Researcher: A phenylalanine on a loop, next to a tryptophan, marks this site on the target, a MutT-like protein from Hyphomicrobiales. The binder is a three-helix minibinder of 92 residues.

Target sequence: MGAIRAISLPKTSAGVLLFRRSGKNVEVLLGHPGGPFWKKKDHGAWTIPKGLIAFGEAPLGAAKREFEEETGYRPGGDFIALGHAKQPGGKTVHVWATEDDWNPEELKSNTFKMEWPPRSGKYQNFPELDRASWFQTEEARERILKGQSVFLD

Starting binder sequence: QSEEEKELEAAEKVLAGQIRAIMARFEEKLAAVADTDDQEAKRAVYDEFWEEMYNLFMEWRKKEGGRKHQSYIDDQIYDAMKSARSLYRAVQ

A model of the two together, with the target as the first chain:
């Protein structure tokens, strides 16, 4: 039941999209993936902080946990379900929105370890997100990973 | 549907299939060691996954079609690597 069942496909992920009002406009909070693959990537590389729902975990709880793990901040308040999207490979992503004004300069992301450079025998730690920023909705569409753009509608 | 849209759709399917194969091997090997205390074996399974994904990423980035499909490639690969990290953490 435990770890073995958690390994099988398909998987469901959950994430939180923070939004805020900036004058007449709405801004959304996106994170930039850490690690060497995305170091020089900007357009089409930003993500809603999200992650895999653990076995037995409530989806909204997973969304908040993953947001906190990746940013160091646990969002509160009232959550609005934005629904789900299915991605190639069979994974379903559920996203909730909440109004918040968190300061992304306070980002404290959990890290992951991987071998880098390839086949070097050397391991480095990288943040899950290496930066976070508020974007007006139209700019967010240019920055966000394509499979997540539906949540900006 | 434009010719560019048909090319993107075909490339998305090919990449998705390649990622599914890598993920399936990773999941199978990780499941085989999941209930053990052998952290080196678990790390080795993850390192193999990482190498396969890195090679796939570099292969697609070098293709002419890679530039046309950059956002799709990044999206699928990010999701796969994120999922693998979550699965790896779940067996610690």
């Amino acid at each position: 039941m435990g770890a073995i069942r958690a390994i099988s496909l398909p998987k469901t992920s959950a994430g939180v999209l923070l939004f805020r009002r900036s004058g007449k406009n709405v801004e959304v909070l996106l994170g930039h993936p850490g690690g060497p693959f995305w170091k020089k990537k900007d357009h089409g590389a930003w993500t809603i902080p999200k992650g895999l729902i653990a076995f037995g975990e409530a989806p909204l709880g997973a969304a908040k946990r993953e947001f906190e793990e990746e940013t160091g901040y646990r969002p509160g308040g009232d959550f609005i379900a934005l629904g789900h999207a299915k991605q190639p490979g069979g994974k379903t992503v559920h996203v909730w929105a909440t109004e918040d004004d968190w300061n992304p300069e306070e980002l404290k992301s959990n890290t992951f370890k991987m071998e880098w450079p390839p086949r070097s025998g050397k391991y480095q730690n990288f943040p899950e997100l290496d930066r976070a920023s508020w974007f007006q909705t139209e700019e967010a569409r240019e920055r966000i990973l394509k499979g997540q753009s539906v949540f900006l509608d | 549907q434009s010719e560019e849209e048909k090319e993107l759709e075909a490339a998305e399917k090919v990449l998705a299939g390649q990622i599914r194969a890598i993920m399936a091997r990773f999941e199978e090997k990780l499941a085989a060691v999941a209930d053990t205390d052998d952290q080196e074996a678990k790390r080795a399974v993850y390192d193999e996954f990482w190498e396969e994904m890195y090679n796939l990423f570099m292969e697609w980035r070098k293709k002419e079609g890679g530039r046309k499909h950059q956002s799709y490639i990044d999206d699928q690969i990010y999701d796969a690597m994120k999922s693998a990290r979550s699965l790896y953490r779940a067996v610690q």

What kind of evidence is there for comparing variants?

Modeller: Every structure and binding effect here is a computed prediction, not a measurement. Each swap is made in the current lead and judged against it, beginning with the starting binder.

Researcher: In the model, does S71D, in helix 3, tighten or loosen the complex?

Modeller: Neither; predicted binding is about the same. The binder's Ser71 only grazes the target's Gly44 and Lys146, while aspartate rests against Lys146. No salt bridge appears, which may be why the added charge brings no benefit. The starting binder remains the lead.

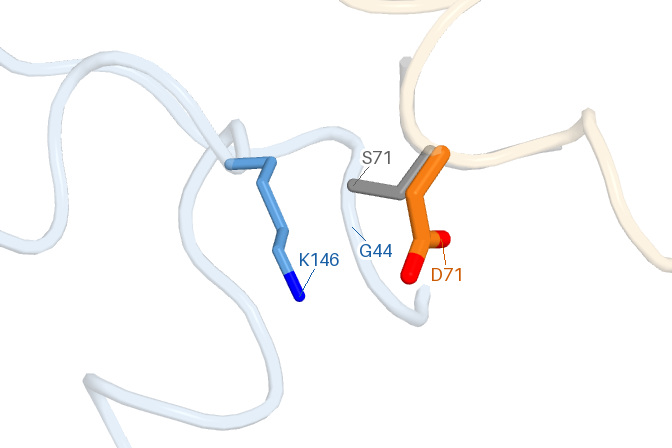
S71D beside target Gly44 and Lys146, with the old side chain in gray, the new one in orange and target residues in blue. Dashes in these pictures mark polar contacts in a single prediction; only those that persist from model to model count as bonds in the text.

Researcher: Briefly, how does R89L, near the end of helix 3, change binding?

Modeller: It boosts predicted binding. The binder's Arg89 hydrogen-bonds to the backbone of target Thr111 and forms a salt bridge with target Glu128, whereas leucine has no lasting partner. Elsewhere, binder Met23 gains contact with target Leu9, and binder Glu27 moves from the target's Ile7 to its Ser8 and the backbone of Leu9. Better seating of helix 1 may outweigh the lost polar contacts, though that is an inference. R89L is carried forward.

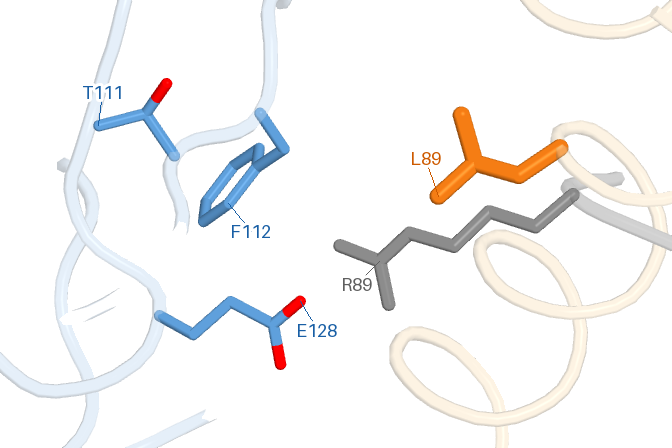
R89L with target Thr111, Phe112 and Glu128.

Researcher: True or false: the M81Q variant, altered in helix 3, binds about as well as the current lead?

Modeller: False; it is predicted to bind worse. The binder's Met81 lies against the target's aromatic pair, Phe37 and Trp38. Glutamine touches both and adds a hydrogen bond to Trp38, but that probably fails to repay the cost of taking a polar amide out of water. Methionine stays.

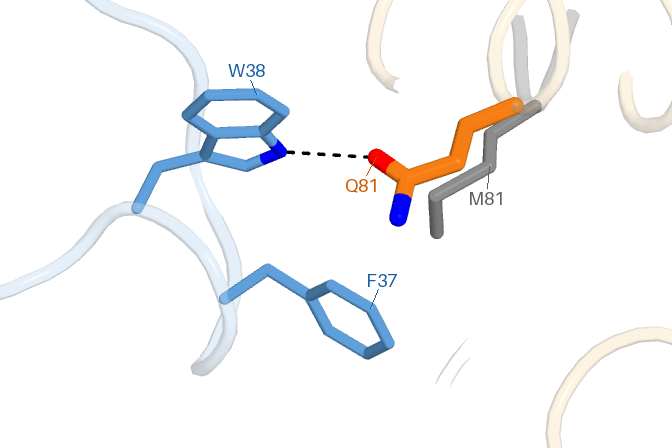
M81Q with target Phe37 and Trp38.

Researcher: Does E64K, in helix 2, make the modelled complex tighter or looser?

Modeller: Much looser, the model predicts. Neither glutamate nor lysine holds a steady contact with the target here. Binder Asp75 loses its hydrogen bond to target Gln148, yet binder Asp74 gains a salt bridge with target Lys41, so the contacts do not explain so large a drop. The swap is set aside.

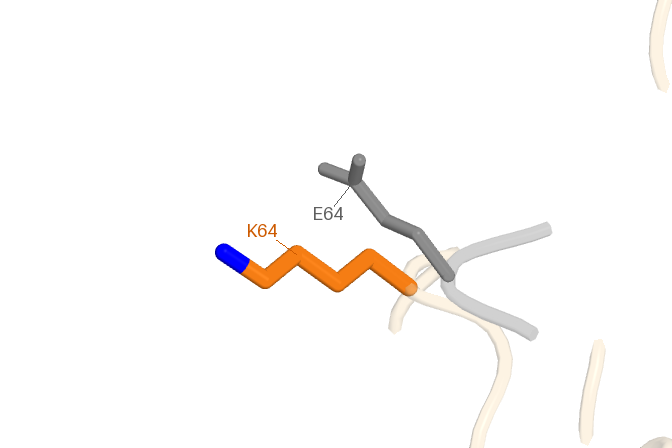
E64K, with no target residue near enough to draw.

Researcher: What does E51D, also in helix 2, do to binding?

Modeller: It severely erodes predicted binding. The binder's Glu51 lies against target Arg119 and forms a salt bridge with it. Aspartate keeps the charge but is one carbon shorter, so it may not reach. That remains a guess, because the model cannot place this variant reliably. Glutamate is kept.

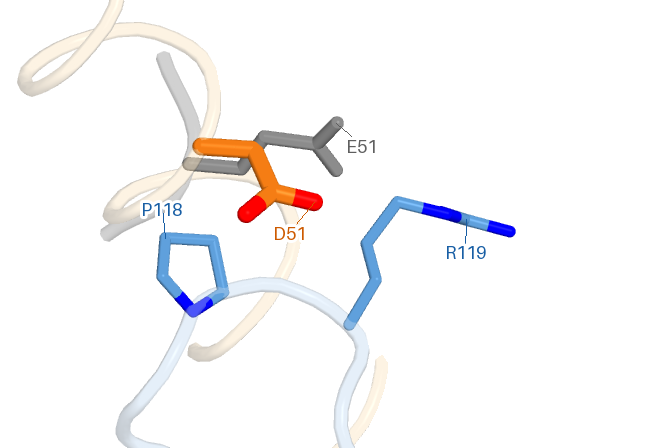
E51D with target Pro118 and Arg119.

Researcher: Suppose I claim that M23L, in helix 1, leaves binding level with the current lead. True or false?

Modeller: True, they are expected to bind about equally. Methionine and leucine both touch target Leu9, and the other contacts are unchanged. Either hydrophobic side chain seems adequate, and the lead keeps Met23.

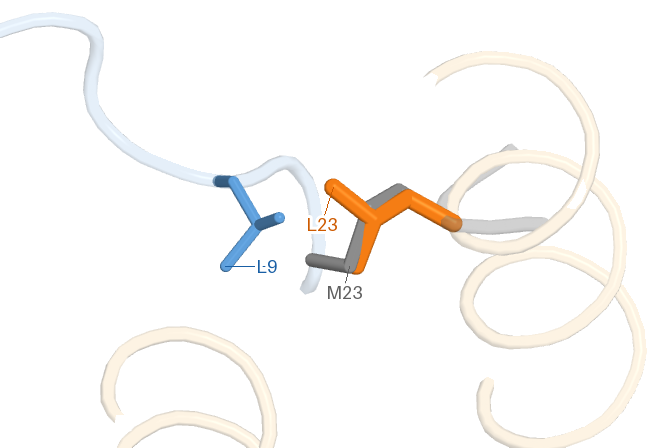
M23L next to target Leu9.

Researcher: Does Y78L, in helix 3, tighten or loosen the complex?

Modeller: Neither; modelled binding hardly changes. The binder's Tyr78 touches the target's Pro33, Trp38, Thr47 and Leu145, while leucine reaches only Pro33 and Trp38. Covering those may be enough, or changes elsewhere may compensate, such as a new salt bridge from binder Glu64 to target Lys41. Tyrosine stays.

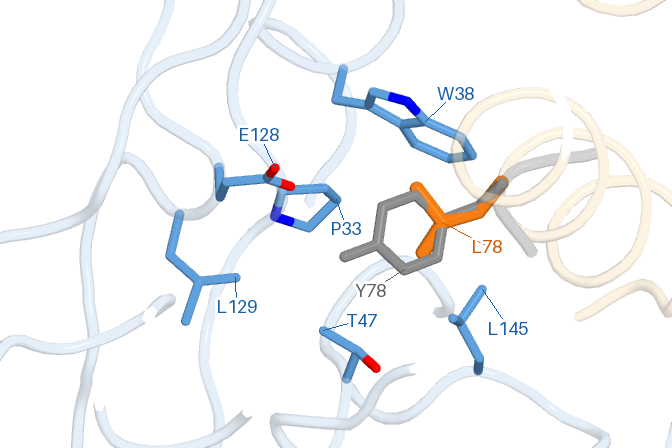
Y78L among target residues including Pro33, Trp38, Thr47 and Leu145.

Researcher: How does R61E, in helix 2, affect binding?

Modeller: It boosts binding in the model. The binder's Arg61 puts a positive charge near target Lys41, and glutamate turns that likely repulsion into a salt bridge. Binder Phe57 and Asp74 also gain contact with Lys41, the aspartate through a salt bridge of its own. Acidic surroundings appear to suit this lysine. The current lead becomes R61E/R89L.

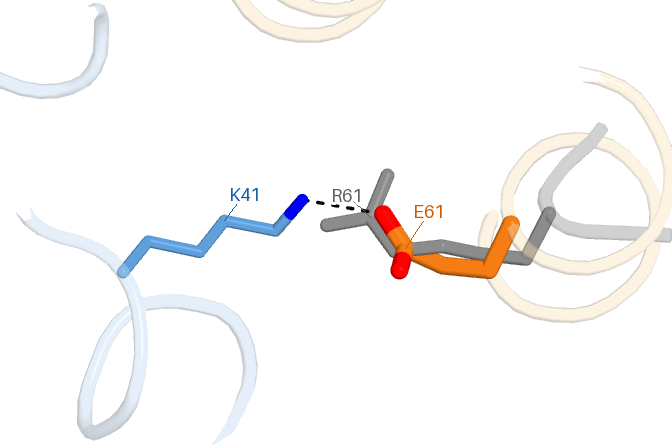
R61E beside target Lys41.

Researcher: Claim: the F57D variant, changed in the same helix, and the current lead bind about equally. True or false?

Modeller: False; its predicted binding is far worse. The binder's Phe57 nestles against target Phe37, Trp38 and Lys41. Aspartate still touches Phe37 and forms a salt bridge with Lys41, but loses Trp38. Another charge pair apparently cannot replace a broad nonpolar ring beside these aromatics. Phenylalanine is retained.

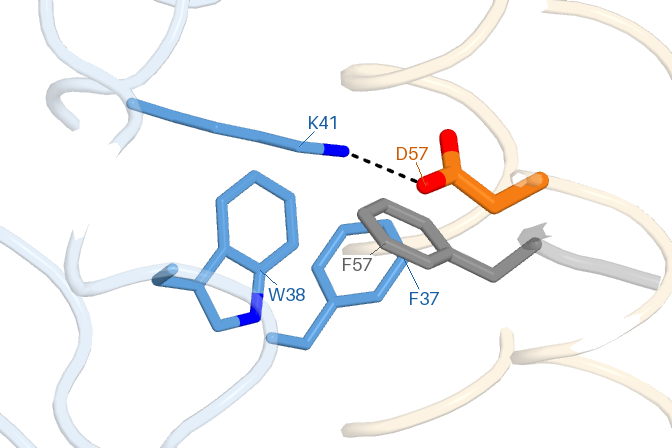
F57D with target Phe37, Trp38 and Lys41.

Researcher: Is the complex tighter or looser with S83N, in helix 3?

Modeller: Neither; computed binding is about level. The binder's Ser83 touches target Leu9 and Leu52 and hydrogen-bonds to target Lys91. Asparagine keeps only Leu52, while binder Ala16 and Asp35 pick up target Pro88 and Ile4, respectively. The serine's contacts seem replaceable, but with nothing gained the lead is unchanged.

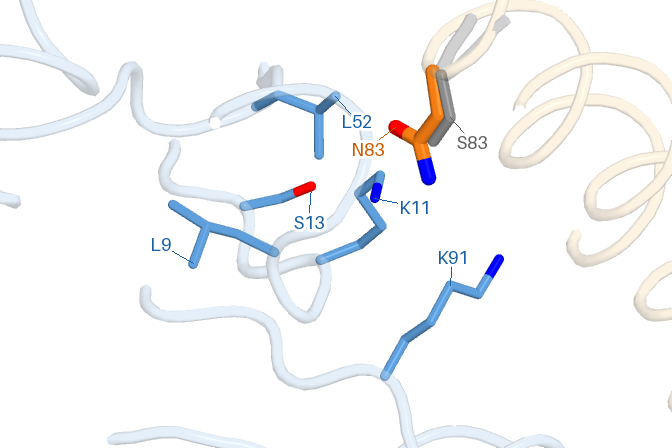
S83N with target residues including Leu9, Leu52 and Lys91.

Researcher: Explain briefly how D75Y, in helix 3, changes binding.

Modeller: It sharply erodes predicted binding. The binder's Asp75 sits against target Leu145 and Gly147 and hydrogen-bonds to target Gln148. Tyrosine touches all of these and extends to the target's Gln87 and Pro88, moving its hydrogen bond to Gln87. Meanwhile, binder Glu12 and Glu27 lose contacts, so the bulky ring may disturb how helix 1 sits. A side chain can touch more of the target without helping. Aspartate stays.

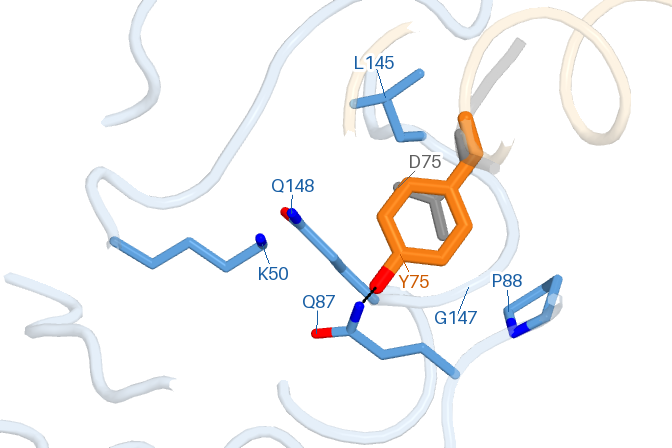
D75Y with target residues including Gln87, Pro88, Leu145, Gly147 and Gln148.

Researcher: Next door is D74Y. True or false: that variant and the current lead bind about equally?

Modeller: False; it is expected to bind far worse. The binder's Asp74 touches target Trp38 and Lys41 and pairs with the lysine's charge. Tyrosine keeps both neighbours and adds target Ala45, but cannot form the salt bridge. Lost charge and added bulk could both contribute. The lead keeps Asp74.

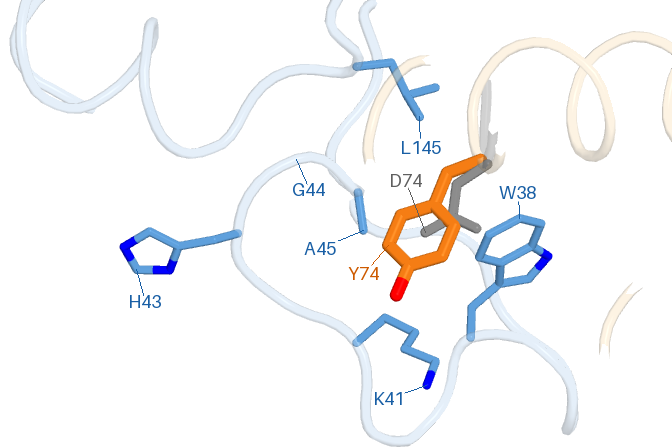
D74Y with target residues including Trp38, Lys41 and Ala45.

Researcher: Does Y72N, also in helix 3, tighten or loosen the modelled complex?

Modeller: It is predicted to loosen it. In the current lead, Tyr72 lies against target Lys146 and Gly147. Asparagine leaves them and touches target Pro88 instead, which seems a poor substitute for the tyrosine's fit. The swap is not kept.

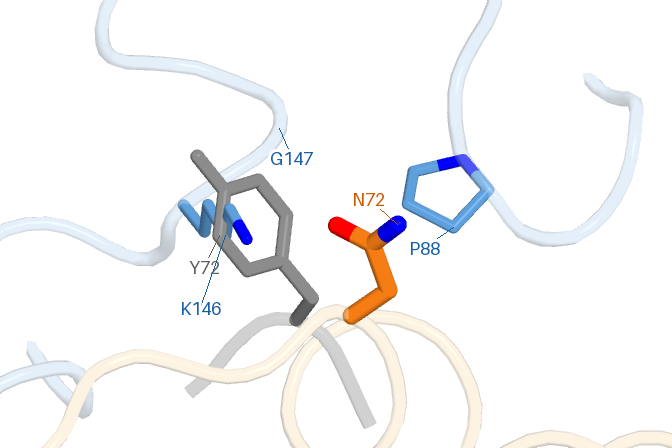
Y72N with target Pro88, Lys146 and Gly147.

Researcher: What does M53L, in helix 2, do to binding?

Modeller: It leaves predicted binding much as it is. The binder's Met53 only brushes target Phe37, and leucine makes fuller contact. Elsewhere, binder Glu27 gains a salt bridge with target Lys11, but helix 1 loses contacts with target Ser8 and Leu9, so the changes may cancel. Methionine remains.

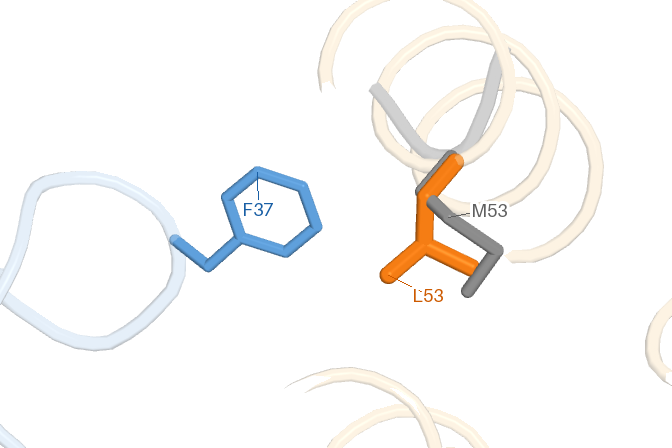
M53L beside target Phe37.

Researcher: Claim: Y54E, in helix 2, gives about the same binding as the current lead. True or false?

Modeller: False; the variant binds worse in the model. The binder's Tyr54 rests against the rings of target Phe37, Trp116 and Pro118. Glutamate loses Trp116, and the binder's Arg43 and Trp50 lose their hydrogen bonds to the target backbone. A charged side chain probably suits this nonpolar patch poorly. Tyrosine is kept.

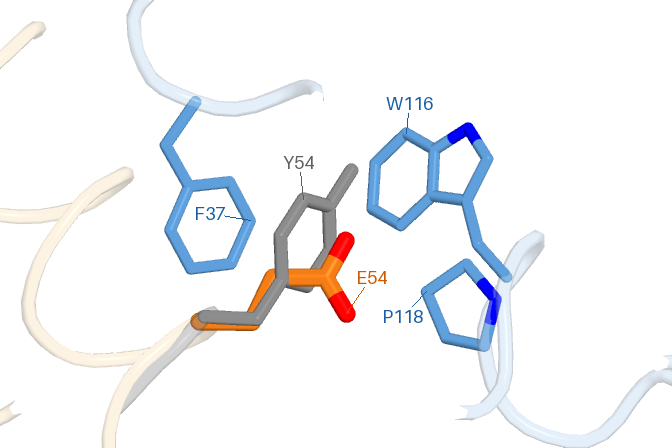
Y54E with target Phe37, Trp116 and Pro118.

Researcher: Back in helix 3, does Y72F tighten or loosen the complex?

Modeller: It loosens the predicted complex. Phenylalanine touches target Lys146 and Gly147, just as tyrosine does, but other contacts slip, including binder Leu30 with target Ile7 and binder Ile77 with target Phe37. Since asparagine also falls short, the ring and hydroxyl may be needed together, although no contact shows what the hydroxyl does. The lead retains Tyr72.

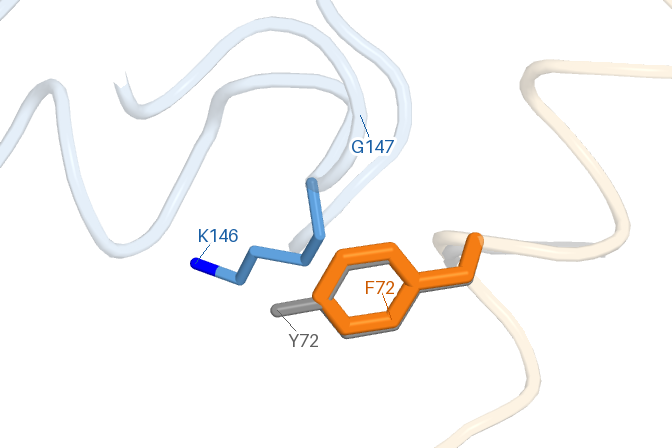
Y72F with target Lys146 and Gly147.

Researcher: Which design comes out best overall?

Modeller: R61E/R89L, which is predicted to bind far better than the starting binder and has a confidently modelled interface.

Its sequence: QSEEEKELEAAEKVLAGQIRAIMARFEEKLAAVADTDDQEAKRAVYDEFWEEMYNLFMEWEKKEGGRKHQSYIDDQIYDAMKSARSLYLAVQ

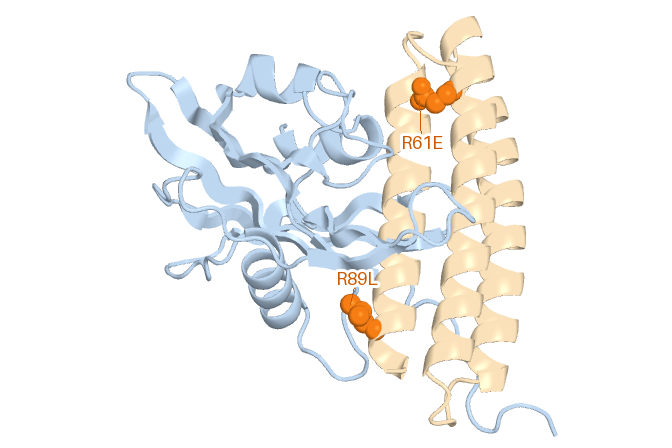
The whole final complex, with the target in pale blue, the binder in pale orange and the R61E/R89L side chains as orange spheres.

Researcher: So what does this target want from a binder?

Modeller: The predictions favor nonpolar cover for the target's Phe37, Trp38 and Trp116: aromatic rings at binder positions 54 and 57, and methionine at 81. Around that patch they favor matched charges, with binder Glu61 and Asp74 facing target Lys41, and the full length of binder Glu51 reaching target Arg119. They also prefer the binder's compact Asp75 and, for less clear reasons, its Glu64, Tyr72 and Leu89. Binder positions 23, 53, 78 and 83 tolerate the swaps tried.

The modelled interface also includes binder Trp50 and Ile77 on the aromatic patch, binder Asp79 paired with target Lys50 and Lys91, and binder Lys82 among target Glu66, Glu70 and Glu128, though no variant tests these.

The predictions argue against polar replacements on the aromatic patch, a positive charge facing target Lys41, a shorter acid at binder position 51, and tyrosine's bulk in place of the binder's Asp74 or Asp75.